The target is a thioredoxin-dependent peroxiredoxin.

Target sequence: MKSAPAFSLKNQDSKMVSLSDYDGQWLLLYFYPKDDTPGCTKEACNFRDWKEYLAEKGLEVVGISKDSPQSHSKFAQKHKLNFTLLSDPDAVVIKAYEAYGEKKMFGKTYLGIKRNSYLIDPKGQIVKSYLNVNPSKHISEITKDFENFIQN

Starting nanobody, numbered sequentially along the chain like the target: QVQLVESGGGLVQAGGSLRLSCAASGFTFGIIVMGWYRQAPGKEREFVAAINWSTGNAYYADSVKGRFTISRDNAKNTVYLQMNSLKPEDTAVYYCAVRARTSSTGVSAEKYWGQGTQVTVSS

Predicted starting complex, target first:
Amino acid sequence: MKSAPAFSLKNQDSKMVSLSDYDGQWLLLYFYPKDDTPGCTKEACNFRDWKEYLAEKGLEVVGISKDSPQSHSKFAQKHKLNFTLLSDPDAVVIKAYEAYGEKKMFGKTYLGIKRNSYLIDPKGQIVKSYLNVNPSKHISEITKDFENFIQN
Amino acid sequence: QVQLVESGGGLVQAGGSLRLSCAASGFTFGIIVMGWYRQAPGKEREFVAAINWSTGNAYYADSVKGRFTISRDNAKNTVYLQMNSLKPEDTAVYYCAVRARTSSTGVSAEKYWGQGTQVTVSS
């Protein structure tokens, strides 16, 4: 698989977090359009609810959007999110992961963040990409796939 | 306050073995992962091996797989690197690294580095 693009971004506490901080750990890196919107909240709350199980299996979860660290902090506090959110206001990392592109609404085309996720192994390699995910089904999809990966 | 103390480096002939140790102290909330990196003169620091603290699962760079073994002693917050079949290419400063929680909730974590220990493999 391909090496995951590096990043160094501020989390919801305004502390820098880099991809290399996750060396030796399985990482699910997911991209979402905007804090505190219905689909993004459902996705985040599903990850929150499964966090303990995923952590016991050795999988860390990190979310990325363009929102500020302050927005992430409010979002995490409001929904009691228990995992890292990273701020990419210029979409540099989002674009490097190819999670930025054309979206259509009512016949209009505009640029936006695609709801993609990437399963990254402890050596920083993307072993699976999830494109345009359904927030309602994504957690079970990831859980099944990850359990298969750690059996090897 | 957080400290990592490496030991076990030294000079060894090709084909020989060394065992590195790294003891971590000053943590309040626990270790997530510990591991080893190395840096040869004129090269960038590279990943060698890591162990997940809760699961015990180990991960290795391709260049050391089958020759190096990482292990842990949870009671002593210590990680070990057994290095067998050493080659001159393994000559480097070896750095211990730890990712540890900085809050009781487990959301915040930081990465800490040791000062390094020299490993020299002569031909």
């Amino acid at each position: 698989m391909k090496s995951a693009p590096a990043f160094s971004l501020k989390n919801q506490d305004s502390k820098m977090v880099s991809l290399s901080d996750y060396d030796g750990q399985w990482l699910l890196l997911y991209f979402y359009p905007k804090d505190d919107t219905p689909g993004c909240t459902k996705e985040a709350c599903n990850f929150r609810d499964w966090k303990e199980y995923l952590a016991e299996k050795g999988l860390e979860v990190v979310g990325i959007s363009k929102d500020s660290p302050q927005s992430h902090s409010k979002f995490a506090q409001k929904h009691k999110l228990n995992f890292t959110l990273l701020s990419d206001p210029d979409a540099v990392v989002i674009k490097a992961y190819e999670a930025y592109g054309e979206k259509k609404m009512f016949g209009k085309t505009y640029l936006g963040i695609k709801r993609n996720s990437y399963l990254i192994d402890p050596k920083g390699q993307i072993v699976k990409s999830y494109l345009n995910v359904n927030p309602s089904k994504h957690i079970s999809e990831i859980t099944k796939d990850f359990e298969n990966f750690i059996q090897n | 306050q957080v400290q990592l103390v490496e030991s076990g480096g030294g000079l060894v002939q090709a084909g020989g073995s060394l065992r590195l140790s790294c003891a971590a102290s000053g943590f309040t909330f626990g270790i997530i992962v510990m591991g080893w990196y190395r840096q040869a003169p004129g090269k960038e620091r590279e990943f060698v091996a890591a162990i997940n603290w809760s699961t015990g699962n180990a991960y290795y760079a391709d260049s050391v797989k089958g020759r190096f073994t990482i292990s842990r002693d949870n009671a002593k917050n210590t990680v070990y690197l057994q290095m067998n079949s050493l080659k001159p290419e393994d000559t480097a400063v070896y750095y211990c690294a730890v990712r540890a929680r900085t809050s009781s909730t487990g959301v915040s974590a930081e990465k800490y580095w040791g000062q390094g220990t020299q490993v020299t493999v002569s031909s």

All the structures and binding outcomes that follow come from computation, and none has been measured.

Step 1. What does N52→T, in the nanobody's CDR2, do to binding?

Prediction: The mutation is predicted to weaken binding. N52 only grazes target G58, and the threonine variant cannot be placed reliably on the target. Threonine stays polar but branches close to the backbone, which may be awkward here, although so faint an original contact explains little. The starting design remains the parent sequence, the best so far and the one on which the next mutation is made.

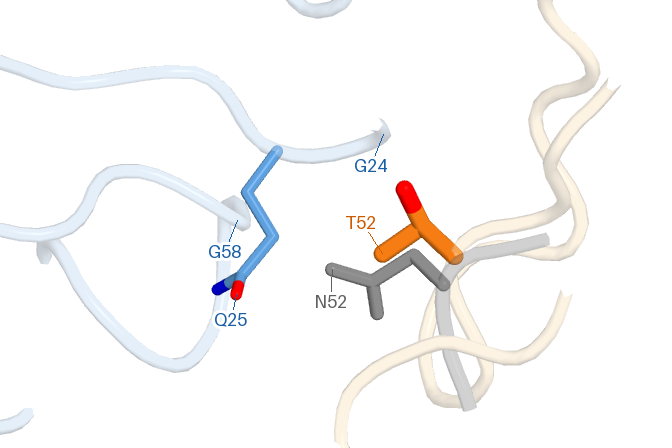
N52→T near target G24, Q25 and G58, with the old side chain in gray, the new one in orange and the target's residues in blue. Dashes in these pictures mark polar contacts in a single prediction; the text goes by what most predictions agree on, which may be fewer bonds.

Step 2. How does the nanobody fare with V33→D in CDR1?

Prediction: Predicted affinity falls. V33 rests against target Q25, whereas with aspartate no dependable binding mode emerges. One plausible cost is that a charged group, which needs water or polar partners, replaces a small nonpolar surface near the target's acidic D23. V33 stays.

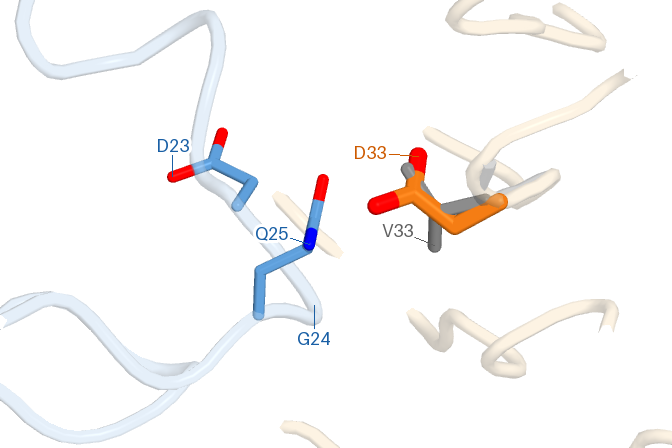
V33→D, with the variant laid onto the earlier design's pose, beside target D23, G24 and Q25.

Step 3. And what if the same position takes V33→M?

Prediction: This variant is predicted to bind more weakly than the parent sequence. Its position on the target is uncertain, so there is no trustworthy contact to compare with valine's against target Q25. Methionine is nonpolar but longer and more flexible, which suggests that charge is not the whole story at this position and that shape matters too.

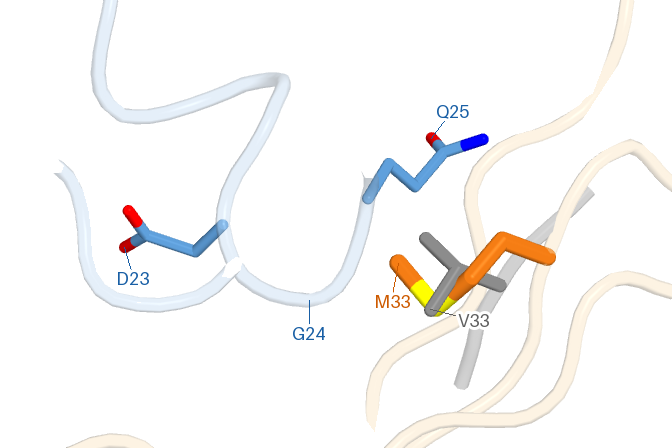
V33→M shown with target D23, G24 and Q25.

Step 4. What follows from Y59→L in CDR2?

Prediction: Leucine is predicted to diminish binding. Y59 lies against target G24 and P122 and forms a hydrogen bond with target W26. Leucine offers neither a flat ring nor a hydroxyl, and the variant has no well-defined placement. Tyrosine probably suits this patch because it supplies a broad surface and a polar tip together, so Y59 is retained.

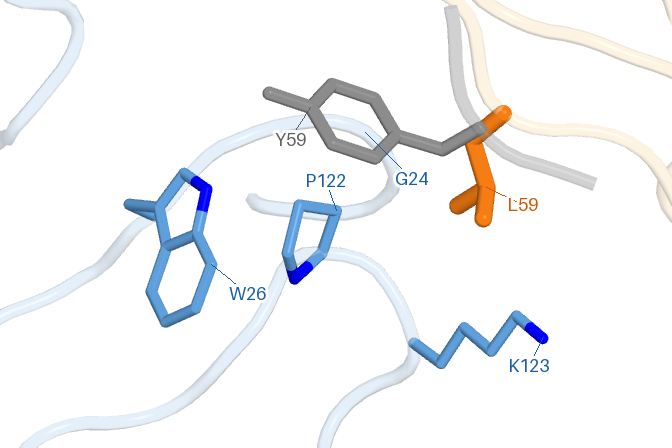
Y59→L among target G24, W26, P122 and K123.

Step 5. Does R99→K, in CDR3, change anything?

Prediction: Yes, predicted affinity drops. R99 lies along target D21 and Y22, hydrogen bonding to the backbone of D21 and to Y22 and Q25. With lysine, the arrangement of the complex is left in doubt. The positive charge is preserved, so the likely loss is arginine's flat guanidinium group, which can donate hydrogen bonds in several directions at once. The parent sequence keeps R99.

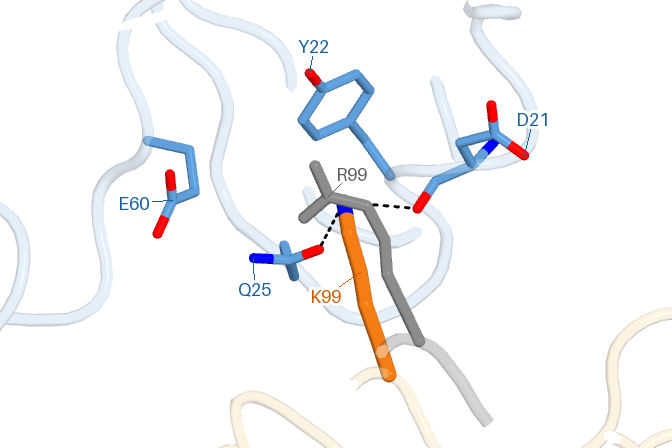
R99→K with target D21, Y22, Q25 and E60.

Step 6. Further along CDR3, what is the effect of K111→S?

Prediction: The serine variant is predicted to bind more weakly. K111 reaches the backbone of target S20 with a hydrogen bond, while the variant finds no convincing fit. Serine is probably too short to span that gap, and it also removes a positive charge near the acidic target residues D21 and D23. The mutation is dropped.

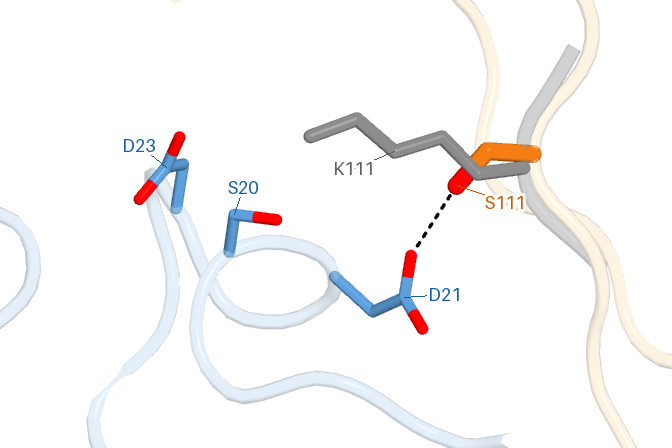
K111→S near target S20, D21 and D23.

Step 7. Back in CDR1, how does V33→S compare with the parent sequence?

Prediction: It is predicted to weaken binding. Valine's contact with target Q25 gives way to a complex whose geometry is unsettled. A charged residue, a longer nonpolar one and a small polar one have now all fared worse here. The simplest inference is that valine's compact, branched, nonpolar shape fits this spot, and it stays.

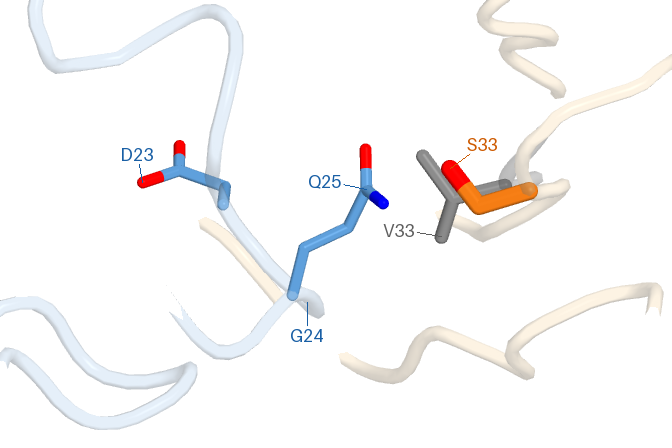
V33→S alongside target D23, G24 and Q25.

Step 8. What happens with A50→S, at the start of CDR2?

Prediction: The mutation is predicted to boost binding by a large margin. A50 only brushes target D23 and G24, whereas S50 sits against G24 and hydrogen bonds to its backbone. Glycine has no side chain to shield its backbone, so a small hydroxyl can approach closely, which probably helps to anchor the nanobody on this target loop.

The surrounding interface adjusts as well. Framework Y37 moves its hydrogen bond from the side chain of target D23 to its backbone, framework F47 comes against target G24, and the nanobody's S54 gains a hydrogen bond to the backbone of target E56. The nanobody's K65 no longer sits near the like charge of target K123, while its S108 loses a hydrogen bond to target D13. The gain may therefore reflect better seating overall. A50→S enters the parent sequence.

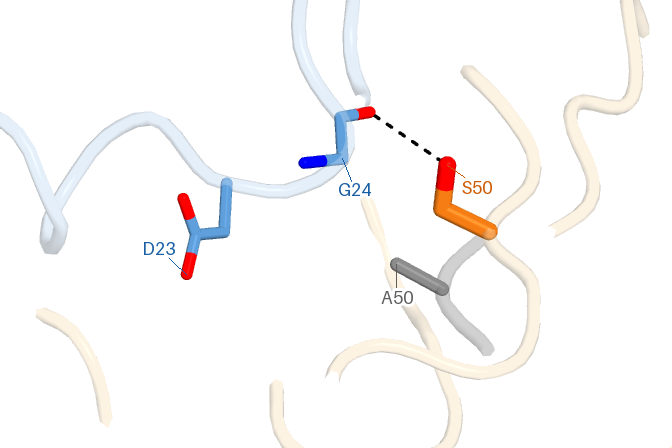
A50→S next to target D23 and G24.

Step 9. Where does V107→T, in CDR3, leave the design?

Prediction: Predicted affinity falls. Valine and threonine both lie against target N82, and the variant even adds a backbone hydrogen bond between the nanobody's G106 and target K51. The contacts do not account for the decline. Exchanging a methyl for a hydroxyl may carry a cost in shedding water, but that is conjecture. V107 is kept.

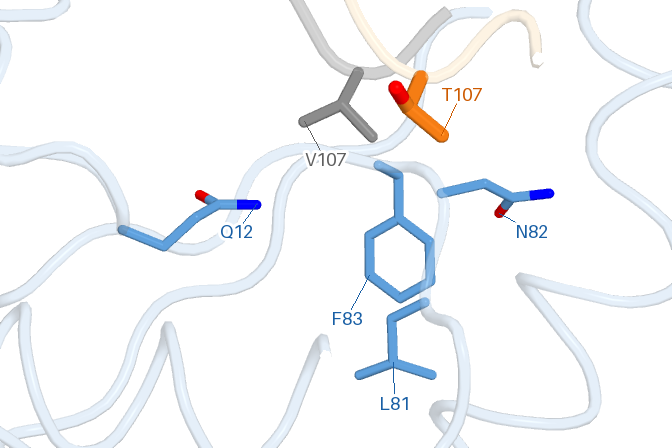
V107→T with target Q12, L81, N82 and F83.

Step 10. With S50 in place, what does Y59→L do?

Prediction: It is predicted to diminish binding sharply. In this parent sequence, Y59 hydrogen bonds to target W26 and nestles against both W26 and P122. The leucine variant again lacks a credible placement. The same direction in both backgrounds supports the inference that tyrosine is central to the interface, though it does not separate the value of the ring from that of the hydroxyl. Y59 remains.

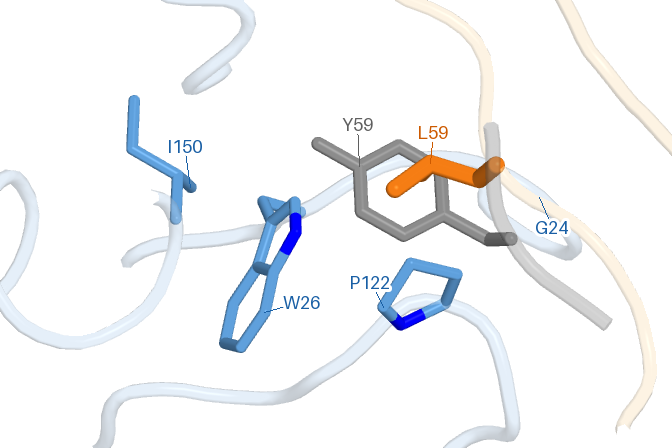
Y59→L shown with target G24, W26, P122 and I150.

Step 11. What about S54→V in CDR2?

Prediction: The variant is predicted to bind more weakly. S54 forms a hydrogen bond with the backbone of target E56, in a helix, whereas valine makes only glancing contact with that residue. Valine's side chain cannot hydrogen bond, and it apparently finds little nonpolar surface in exchange. The parent sequence holds on to serine.

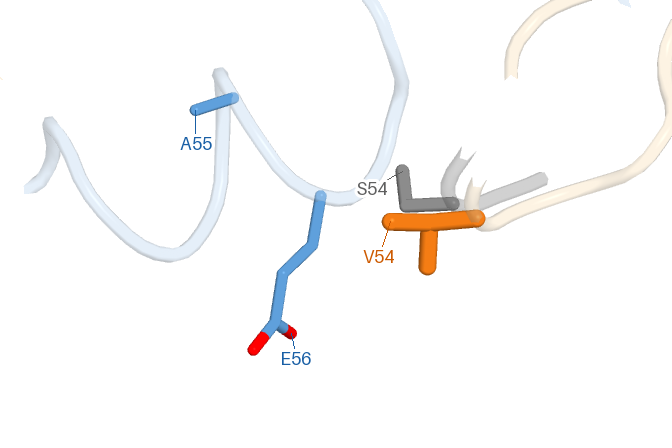
S54→V beside target A55 and E56.

Step 12. How does I32→M, in CDR1, affect binding?

Prediction: Methionine is predicted to strengthen binding. I32 only skims target Q25 and E60, while M32 settles against target A55, and the nanobody's V107 picks up contact with target K51 in the same helix. The longer, unbranched side chain seems able to reach a small nonpolar surface that isoleucine misses. Methionine was unfavorable next door at position 33, so its value depends on where it points. I32→M is carried forward, making the parent sequence I32→M/A50→S.

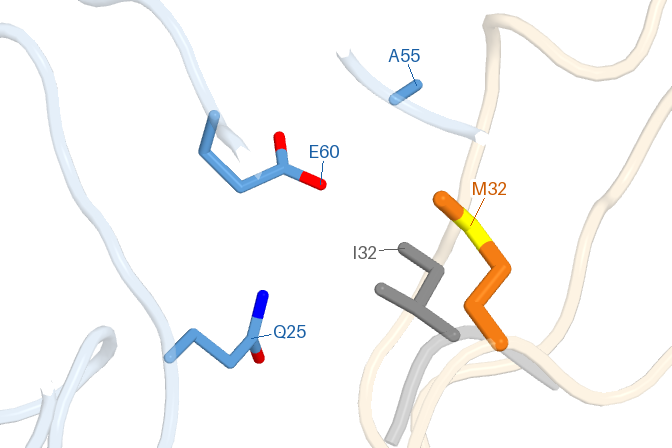
I32→M with target Q25, A55 and E60.

Step 13. What comes of T55→P in CDR2?

Prediction: Proline is predicted to weaken binding. T55 is at the edge of contact with target E56 and K57, whereas P55 leans on target I150. The nanobody's N57 also meets I150, and its M32 gains contact with target G58 and E60, but V33 loses its contact with target Q25. That loss, or proline's restriction of the loop backbone, may outweigh the additions, though the contacts leave the cause open. T55 stays.

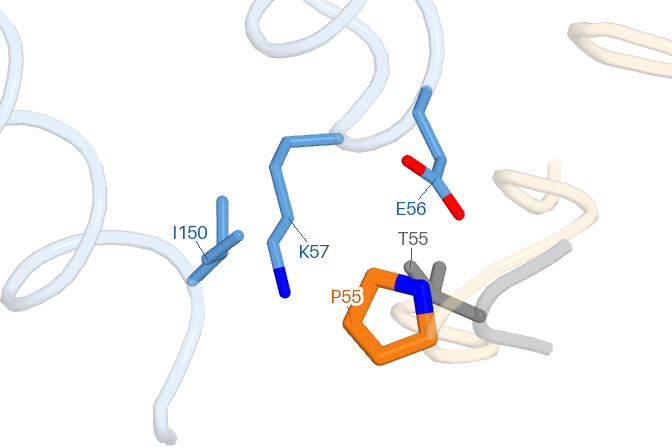
T55→P near target E56, K57 and I150.

Step 14. Does T105→S, in CDR3, make a difference?

Prediction: Predicted affinity is essentially unchanged. Threonine and serine alike make only marginal contact with target E52. The position appears peripheral, so removing a methyl group has little to disturb. The parent sequence is left as it is.

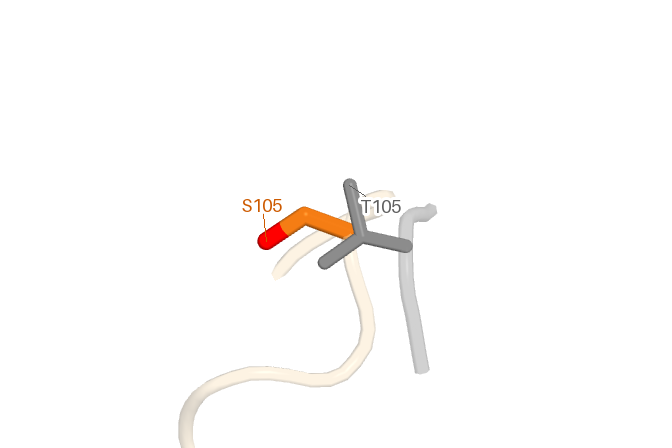
T105→S, with no target residue close enough to be drawn.

Step 15. What is the result of N52→L in CDR2?

Prediction: Predicted affinity rises. N52 lies just within reach of target E56, K57 and G58, while L52 fits against target G58 and I150. The nanobody's M32 gains contact with target G58 and E60, and its S54 now hydrogen bonds to the backbone of target K57, although its V107 loses touch with target K51.

Leucine probably suits the site because it extends a nonpolar surface to target I150. Threonine, which fared worse in step 1, is shorter and polar, though it was tried in a different parent sequence. N52→L is kept.

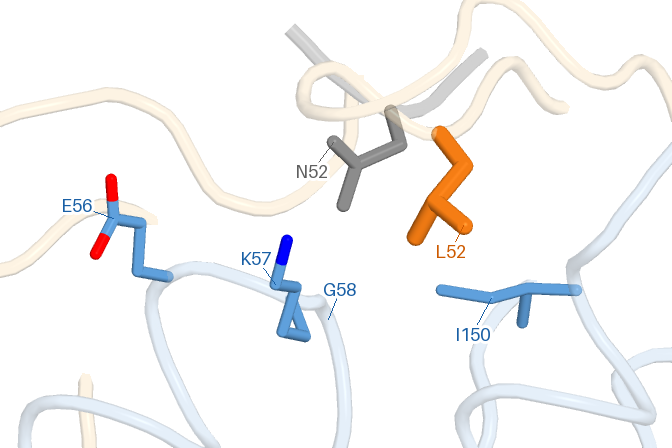
N52→L among target E56, K57, G58 and I150.

The best design overall is I32→M/A50→S/N52→L. It is predicted to bind far more tightly than the starting nanobody, and its interface is modelled with confidence.

Final sequence: QVQLVESGGGLVQAGGSLRLSCAASGFTFGIMVMGWYRQAPGKEREFVASILWSTGNAYYADSVKGRFTISRDNAKNTVYLQMNSLKPEDTAVYYCAVRARTSSTGVSAEKYWGQGTQVTVSS

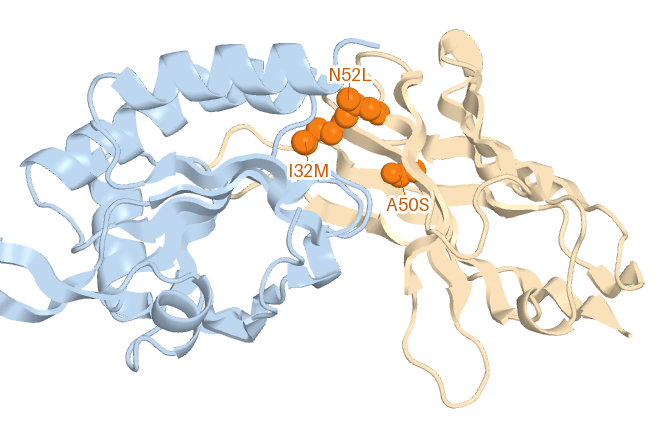
The whole final complex, with the target in pale blue, the nanobody in pale orange and the side chains that differ from the start as orange spheres.

What, then, does this target want from a binder? The predictions favor a close fit around target residues D21 to W26. That means a small hydroxyl at nanobody position 50 for the backbone of target G24, a compact valine at 33 against target Q25, and tyrosine at 59 for target W26 and P122. They favor arginine at 99 and lysine's long reach at 111, both of which hydrogen bond to the backbone of target D21 in the final model. Framework Y37 and F47 flank this patch, and the nanobody's D62 and R101 form salt bridges with target K123 and E52 respectively, though none of these was varied.

Around target A55 to E60 and nearby I150, the predictions favor nonpolar side chains with reach, methionine at nanobody position 32 and leucine at 52, alongside a serine at 54 that can bond to the target's backbone. Position 105 tolerates either threonine or serine.

The predictions argue against aspartate, methionine or serine at nanobody position 33, leucine at 59, lysine at 99 and serine at 111, as well as threonine at 52 or 107, valine at 54 and proline at 55. Added contacts alone do not ensure better predicted binding. The favored mutations give a lightly engaged position a side chain suited to the surface it faces, while leaving the established anchors in place.